# Remodelling a nanobody interface with a DUF371 protein

## The starting design

The target was a DUF371 domain-containing protein from a Candidatus Bathyarchaeota archaeon, and the binder was a nanobody, numbered here sequentially along its chain. All structures and binding outcomes below were computed, not measured.

Target: MEIIEAHGHPNITALHRTTLEITKERKLTPRASCIVAVGATKGAADLSPSFRELVRMGGFITLRLKVGDMIFEVHGKGVRDLELSHPTDIVCRKSSYVCPRTLMIKADGAAYDVPRRMAQMLKDSAKTIRIELEAFL

Starting nanobody: EVKLVESGGGLVQPGGSLRLSCAASGSTASLPLMGWYRQTPGKQRDLVADITIDGKTNYGDSVKGRFTISRDNTKNTVYLQMNSLKPEDTAVYYCYGEDKDDVEYWGQGTQVTVSS

Backbone model:
């Protein structure tokens, strides 16, 4: 299991219908509607070798987002082509698109699916966000 | 700015076929991902199919074997061939694209109705 700490940001909208992203970067423009957490402690390149192996073997992947008393989960699949090489970003995709940021494809949720009460909490830069990543065959 | 223009929807009997087209305009760069989502009233948009610029395809489970996605990169156009249509395929079909910066683009939607 990978554990990532991150924070909210006033410009988080969580309106992207097909992706959900977390990033180490701390600044955020409103057009980046997929980003739900900033200042993350890990990007795709920081994931452990054992986690990366499960993802690249086509494992089932869960991203769990925790803020306050709320929990939101996204489930998807890994594939062999995933590089997991981006230094700052991690992206869940409903699509099949693979890039250095992609953690999972065929995701069952995206930023748009985050409950609106949770999305409002994510606008508070003082809120600590815990992200848990699990992968299994 | 990219615009997606859809065509080819309509009314068809069960077992019939339709072909959807979607042309991307307004950008000189081909989109790395194009595809189709569909939506019935009161539900979220569901993946139908997508295709990467290098031709990798992905299909929703309910359409595998019946639908075929293809693209013509010289025309920035994606096609969806829908065969063996069922009443449960009735939905608004949206063309979808992403650029290299994950900006999403959606078409206006085209109605497909499979009436029994």
């Amino acid at each position: 299991m990978e554990i990532i700490e991150a924070h909210g940001h006033p410009n988080i909208t969580a309106l992207h219908r097909t992706t959900l992203e977390i990033t180490k970067e701390r600044k955020l423009t409103p057009r980046a509607s997929c980003i739900v957490a900033v200042g993350a402690t890990k990007g795709a390149a920081d994931l452990s070798p054992s986690f990366r192996e499960l993802v690249r073997m086509g494992g089932f992947i869960t991203l769990r987002l925790k803020v306050g008393d709320m929990i939101f989960e996204v489930h998807g699949k890994g594939v062999r082509d995933l590089e997991l090489s981006h230094p700052t970003d991690i992206v869940c995709r409903k699509s099949s698109y693979v890039c250095p940021r992609t953690l999972m494809i065929k995701a069952d949720g995206a930023a748009y699916d985050v409950p609106r009460r949770m999305a409002q909490m994510l606008k508070d830069s003082a809120k600590t966000i815990r992200i848990e990543l699990e992968a299994f065959l | 700015e990219v615009k997606l223009v859809e065509s080819g929807g309509g009314l068809v009997q069960p077992g019939g076929s339709l072909r959807l087209s979607c042309a991307a305009s307004g950008s000189t760069a081909s989109l790395p991902l194009m595809g189709w989502y569909r939506q019935t009233p009161g539900k979220q948009r569901d993946l139908v199919a997508d295709i990467t610029i290098d031709g990798k395809t992905n299909y929703g489970d309910s359409v595998k074997g019946r639908f075929t996605i293809s693209r013509d990169n010289t025309k920035n156009t994606v096609y969806l061939q829908m065969n063996s249509l069922k009443p449960e395929d009735t939905a608004v079909y949206y063309c979808y694209g992403e650029d290299k910066d994950d900006v999403e683009y959606w078409g206006q939607g085209t109605q497909v109705t499979v009436s029994s």

The nanobody lay mainly across two target loops. Its CDR3 and framework residues Y37, R45 and W106 met the target's H16–T18 segment, while CDR1 and CDR2 met the target's S95–Y97 segment. Acidic CDR3 side chains paired with the target's R93 and R101. Each mutant was built from and compared with the parent sequence, the best design at that point.

## Y96→Q, D101→E and E104→M

In CDR3, Y96 packed against and hydrogen-bonded to target T18, D101 grazed target R101, and E104 hydrogen-bonded to target H16 and the backbone of target R17. The predicted effect of replacing them was unfavorable. No reliable pose emerged, possibly because methionine could not reproduce the glutamate's hydrogen bonds.

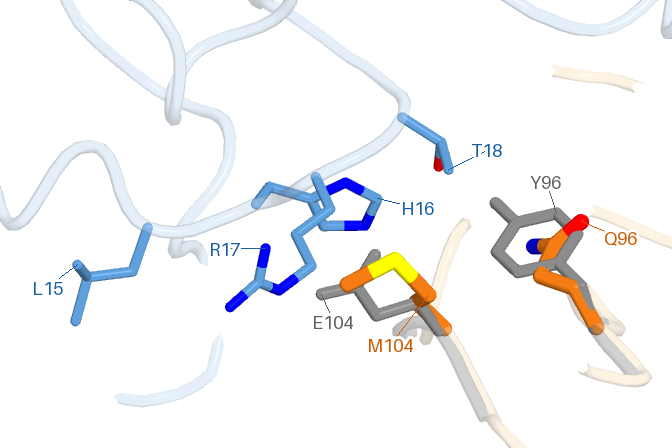
E104→M and Y96→Q near target L15–T18, with old side chains gray, new ones orange and target residues blue. In every panel, a dashed line is a polar contact in that particular model; the text goes by what most predictions agree on, which may be fewer bonds.

## N58→W and D102→Y

N58 in CDR2 touched target S96 and hydrogen-bonded to target K106, while D102 in CDR3 formed salt bridges with target R93 and R101. This mutant was expected to bind less tightly than the parent sequence. Its placement was uncertain; added bulk or lost charge may have been responsible.

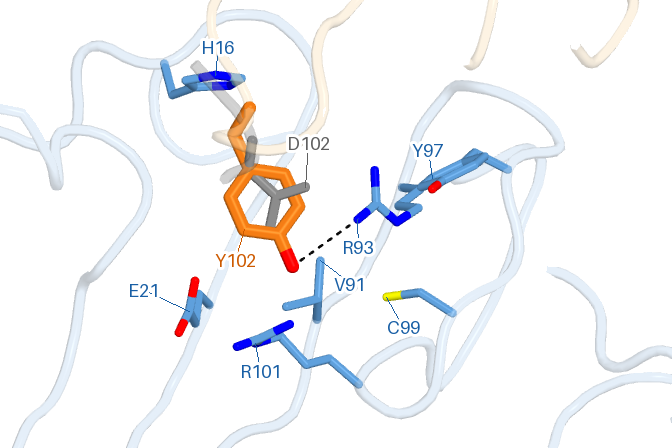
D102→Y among target residues including H16, E21, R93 and R101.

## Y96→K and D101→T

Y96 rested on target T18, and D101 lay at the edge of target R101. These replacements weakened predicted binding and left the pose unresolved. Both made CDR3 more positive, perhaps a poor match for an arginine-rich surface.

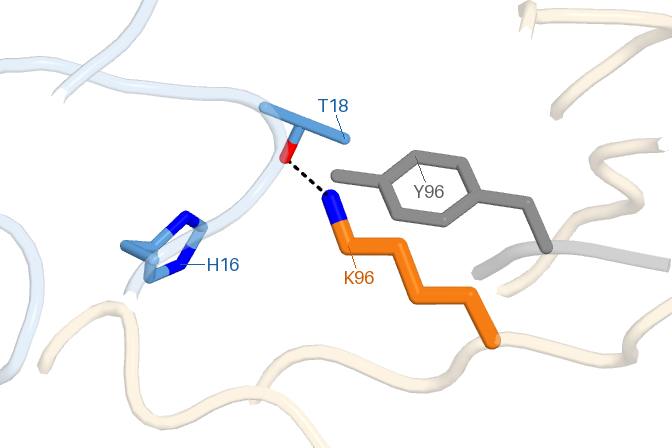
Y96→K beside target H16 and T18.

## K100→W and E104→H

K100 in CDR3 only brushed target R101, whereas E104 packed against and hydrogen-bonded to target H16 and R17. The computed verdict was unfavorable, with no dependable pose. Histidine may have lacked the reach and charge of glutamate, though the tryptophan could also have interfered.

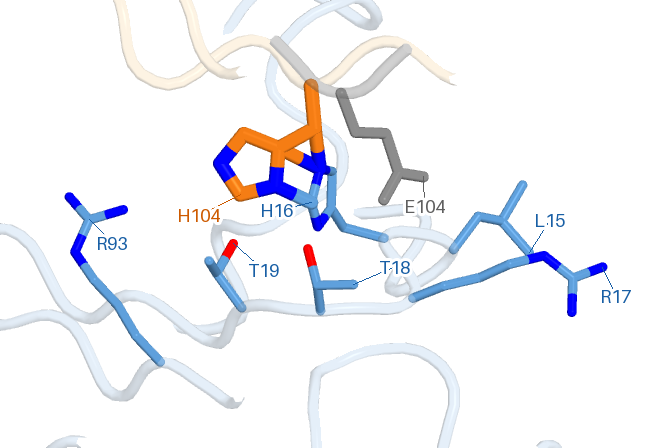
E104→H beside target L15–T19 and R93.

## K56→N and D101→W

K56 in CDR2 formed a salt bridge with target D81, and D101 made marginal contact with target R101. The mutant was predicted to bind about as tightly as the parent sequence, which was retained. N56 made no lasting contact, and W101 still only skimmed target R101. Apparently neither the lysine's salt bridge nor the aspartate was essential.

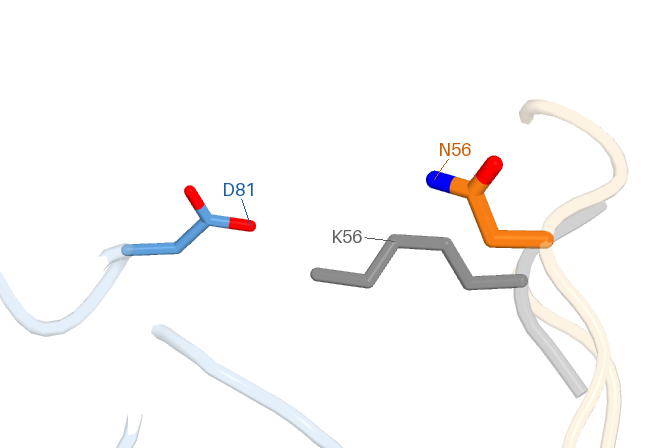
K56→N near target D81.

## L33→Y, D50→I and N58→Q

L33 in CDR1 packed against target Y97, D50 in CDR2 hydrogen-bonded to the side chain and backbone of target S96, and N58 reached target K106. The replacements reduced modelled binding, and the nanobody could not be placed reliably. Isoleucine's inability to form side-chain hydrogen bonds was one plausible cause.

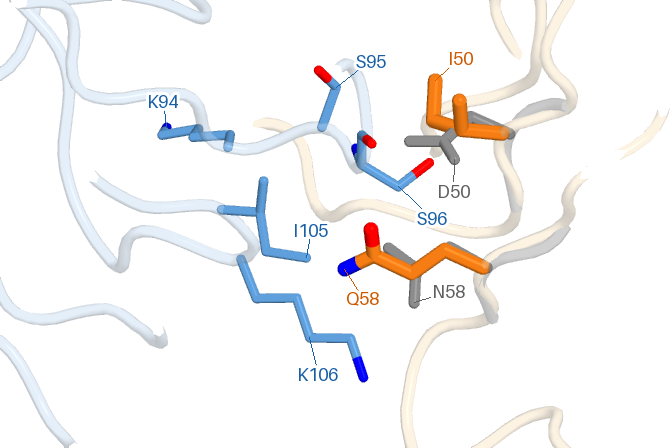
N58→Q and D50→I, overlaid on the parent pose, near target K94–S96 and K106.

## L31→I, P32→L and K56→I

In CDR1, L31 had no persistent contact and P32 lay against target Y97; K56 paired with target D81. The prediction for this combination was unfavorable. Without a trustworthy pose, the contacts offered no explanation.

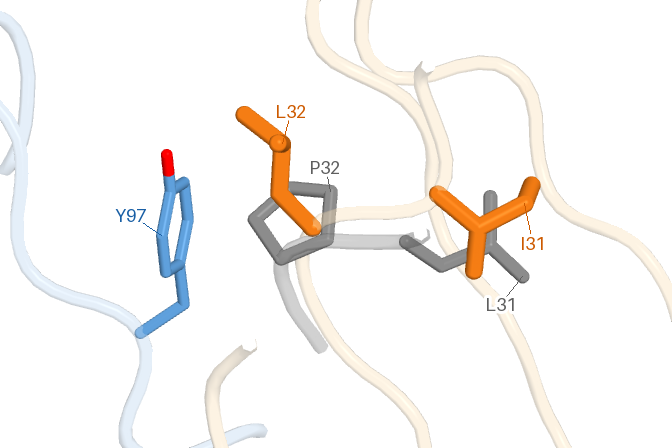
P32→L and L31→I near target Y97.

## K56→R and N58→G

K56 supplied the salt bridge to target D81, and N58 lay against target S96 and K106. This mutant was predicted to bind far more tightly and became the parent sequence. R56 kept the salt bridge and added packing against target D81 and V98, while G58 scarcely touched target S96. Elsewhere, the binder's E98 lost its hydrogen bond to target T18. Arginine's broad guanidinium group may have fitted better, and glycine may have relieved crowding.

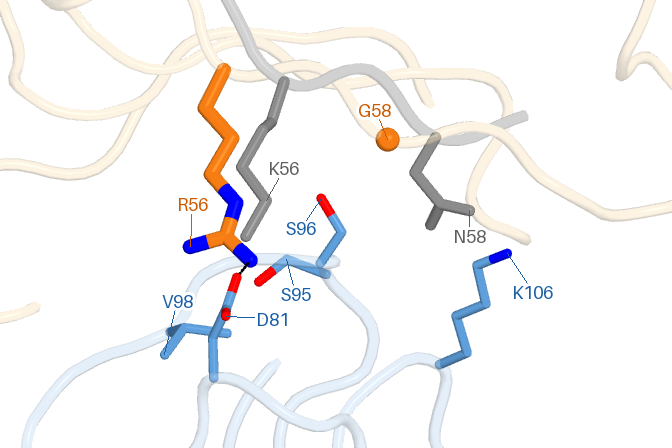
K56→R and N58→G with target D81, S95, S96, V98 and K106.

## L33→K and D50→S

L33 packed against target Y97, and D50 held target S96 through hydrogen bonds. The replacements greatly weakened predicted binding, leaving no credible pose. Serine may have been too short to bond in the same way, and lysine put a charge at a hydrophobic contact.

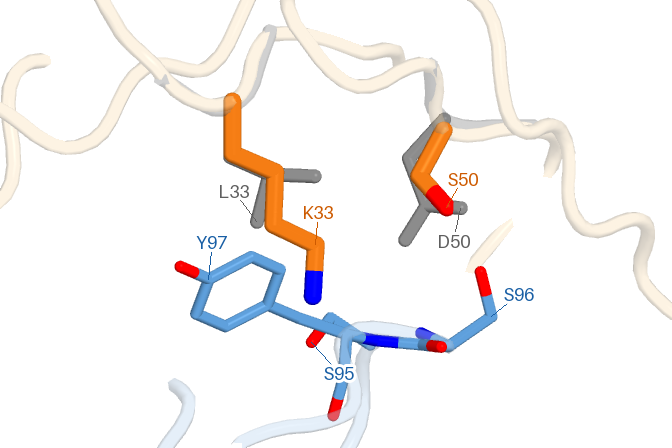
D50→S and L33→K, overlaid on the parent pose, beside target S95–Y97.

## D50→N and Y96→F

D50 hydrogen-bonded to target S96, and Y96 to target T18. The computed effect was strongly unfavorable, and the pose was undetermined. Although both replacements preserved shape, asparagine exchanged an acceptor oxygen for a donor group, and phenylalanine lacked the hydroxyl. Either change could have mattered.

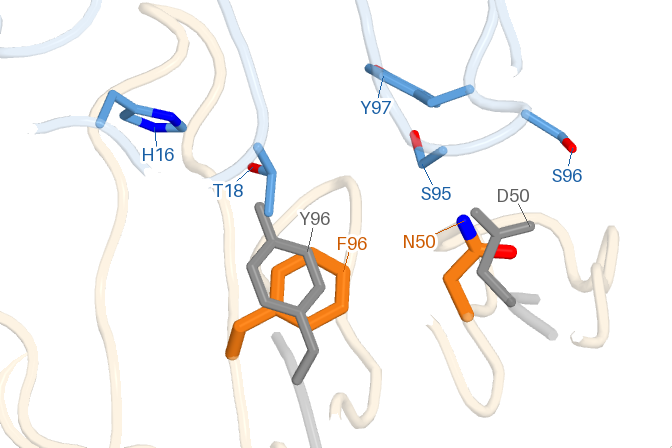
D50→N and Y96→F with target H16, T18 and S95–Y97.

## E98→R and E104→L

E98 in CDR3 formed a salt bridge with target R93, and E104 bonded to target H16 and R17. The mutant was expected to bind far less tightly than the parent sequence and had no well-defined pose. Charge reversal opposite an arginine and loss of the glutamate's hydrogen bonds were both likely penalties.

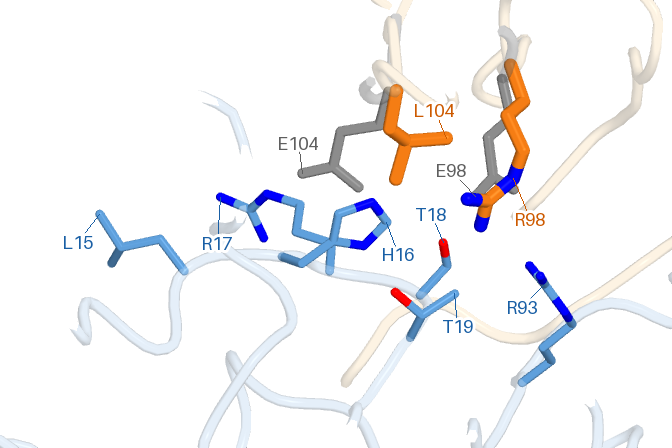
E98→R and E104→L, overlaid on the parent pose, near target L15–T19 and R93.

## G58→N and V103→I

G58 lay just within reach of target S96, and V103 in CDR3 packed against target R31. These replacements sharply weakened modelled binding. N58 packed against target K106 and the binder's L33 gained contact with target S95, but I103 only grazed target R31. Restoring asparagine may have undone a benefit of glycine, although the lost packing at position 103 was another explanation.

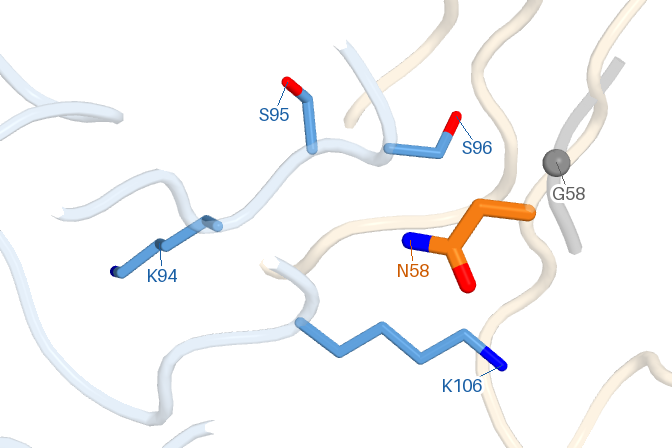
G58→N beside target K94–S96 and K106.

## A29→S and P32→L

Neither CDR1 residue touched the target consistently in the parent sequence. The predicted effect was favorable, and both replacements were carried forward. S29 made no regular contact and L32 only brushed target Y97, so contacts explained little; removing proline may have let the loop adjust. P32→L had appeared in an earlier, less successful mutant, which suggested that context mattered.

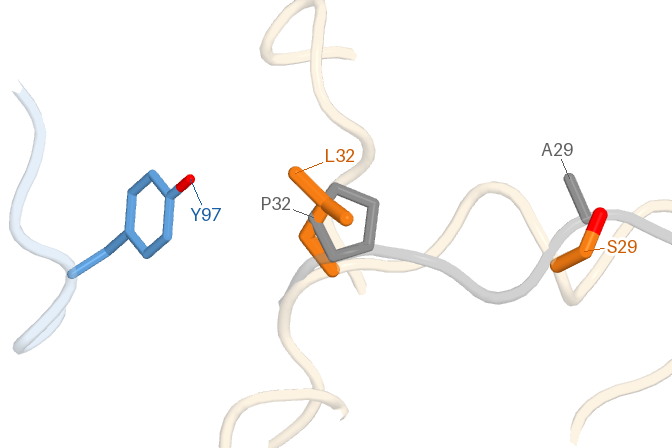
P32→L and A29→S near target Y97.

## L33→F, T57→S and Y96→N

L33 now only skimmed target S95 and Y97, T57 in CDR2 grazed target S96, and Y96 still packed against and bonded to target T18. This mutant was predicted to bind more tightly and became the parent sequence. F33 packed against target S95 and Y97, S57 remained peripheral, and N96 had no stable contact.

In CDR3, E104 gained a hydrogen bond to target T18, while D102 gained packing against target C34 and lost its salt bridge to target R93. The phenyl ring may have filled space that leucine left open. The Y96 contacts appeared dispensable here, cautioning against blaming their loss for earlier setbacks.

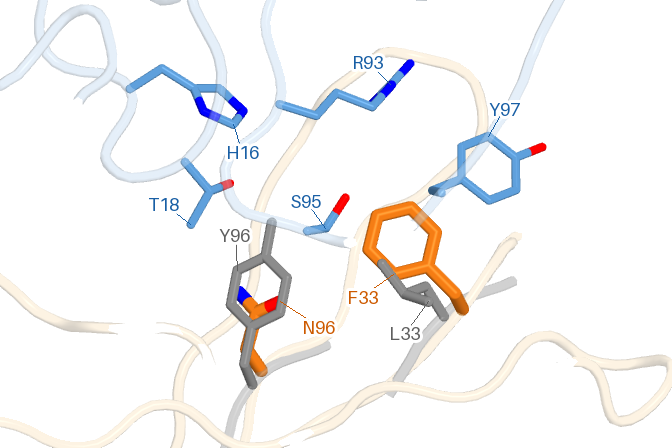
L33→F and Y96→N with target H16, T18, R93, S95 and Y97.

## D50→F and S57→N

D50 hydrogen-bonded to target S96, which S57 touched only lightly. The computed outcome was strongly unfavorable, and no convincing pose was found. A bulky, nonpolar ring probably could not substitute for the carboxylate.

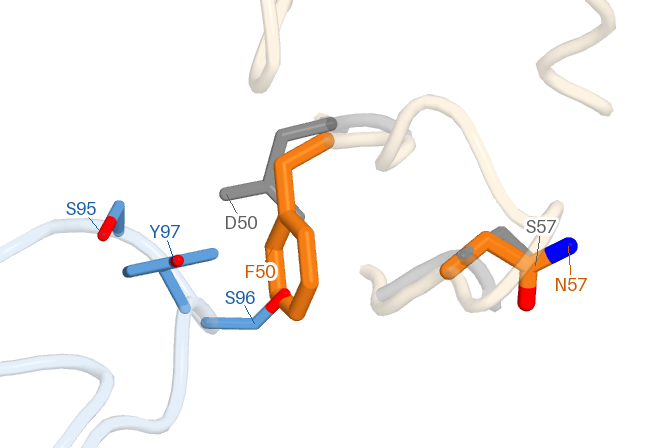
D50→F and S57→N, overlaid on the parent pose, beside target S95–Y97.

## The final design and what the target favors

The best design carried A29→S, P32→L, L33→F, K56→R, T57→S, N58→G and Y96→N. It was predicted to bind far better than the starting nanobody, with a confidently modelled interface.

Final nanobody: EVKLVESGGGLVQPGGSLRLSCAASGSTSSLLFMGWYRQTPGKQRDLVADITIDGRSGYGDSVKGRFTISRDNTKNTVYLQMNSLKPEDTAVYYCNGEDKDDVEYWGQGTQVTVSS

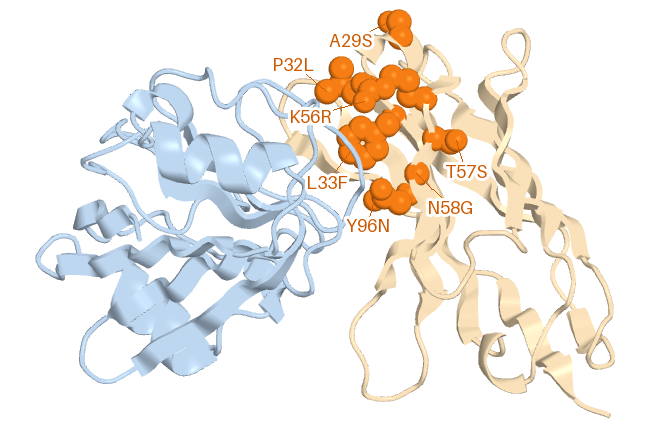
The final complex, with the target pale blue, the binder pale orange and side chains differing from the start as orange spheres.

Along the target's S95–Y97 loop, the predictions favored a carboxylate at binder position 50 bonding to target S96, with hydrophobic L32 and F33 against target Y97. Nearby, they favored arginine at 56 opposite target D81, together with glycine at 58.

In CDR3, they favored retaining three acids: E98 for target R93, D102 for target R101, and E104 for target H16–T18. The framework completed the interface, with Y37 and W106 packing on target T18, Q44 bonding to target K94, and D61 pairing with target K106.

The predictions argued against removing the acids at 50, 98, 102 or 104, adding positive charge to CDR3, or enlarging position 58. Because every mutant combined replacements, these preferences remained inferences, best supported at D50 and E104, where every replacement tried accompanied weaker predicted binding.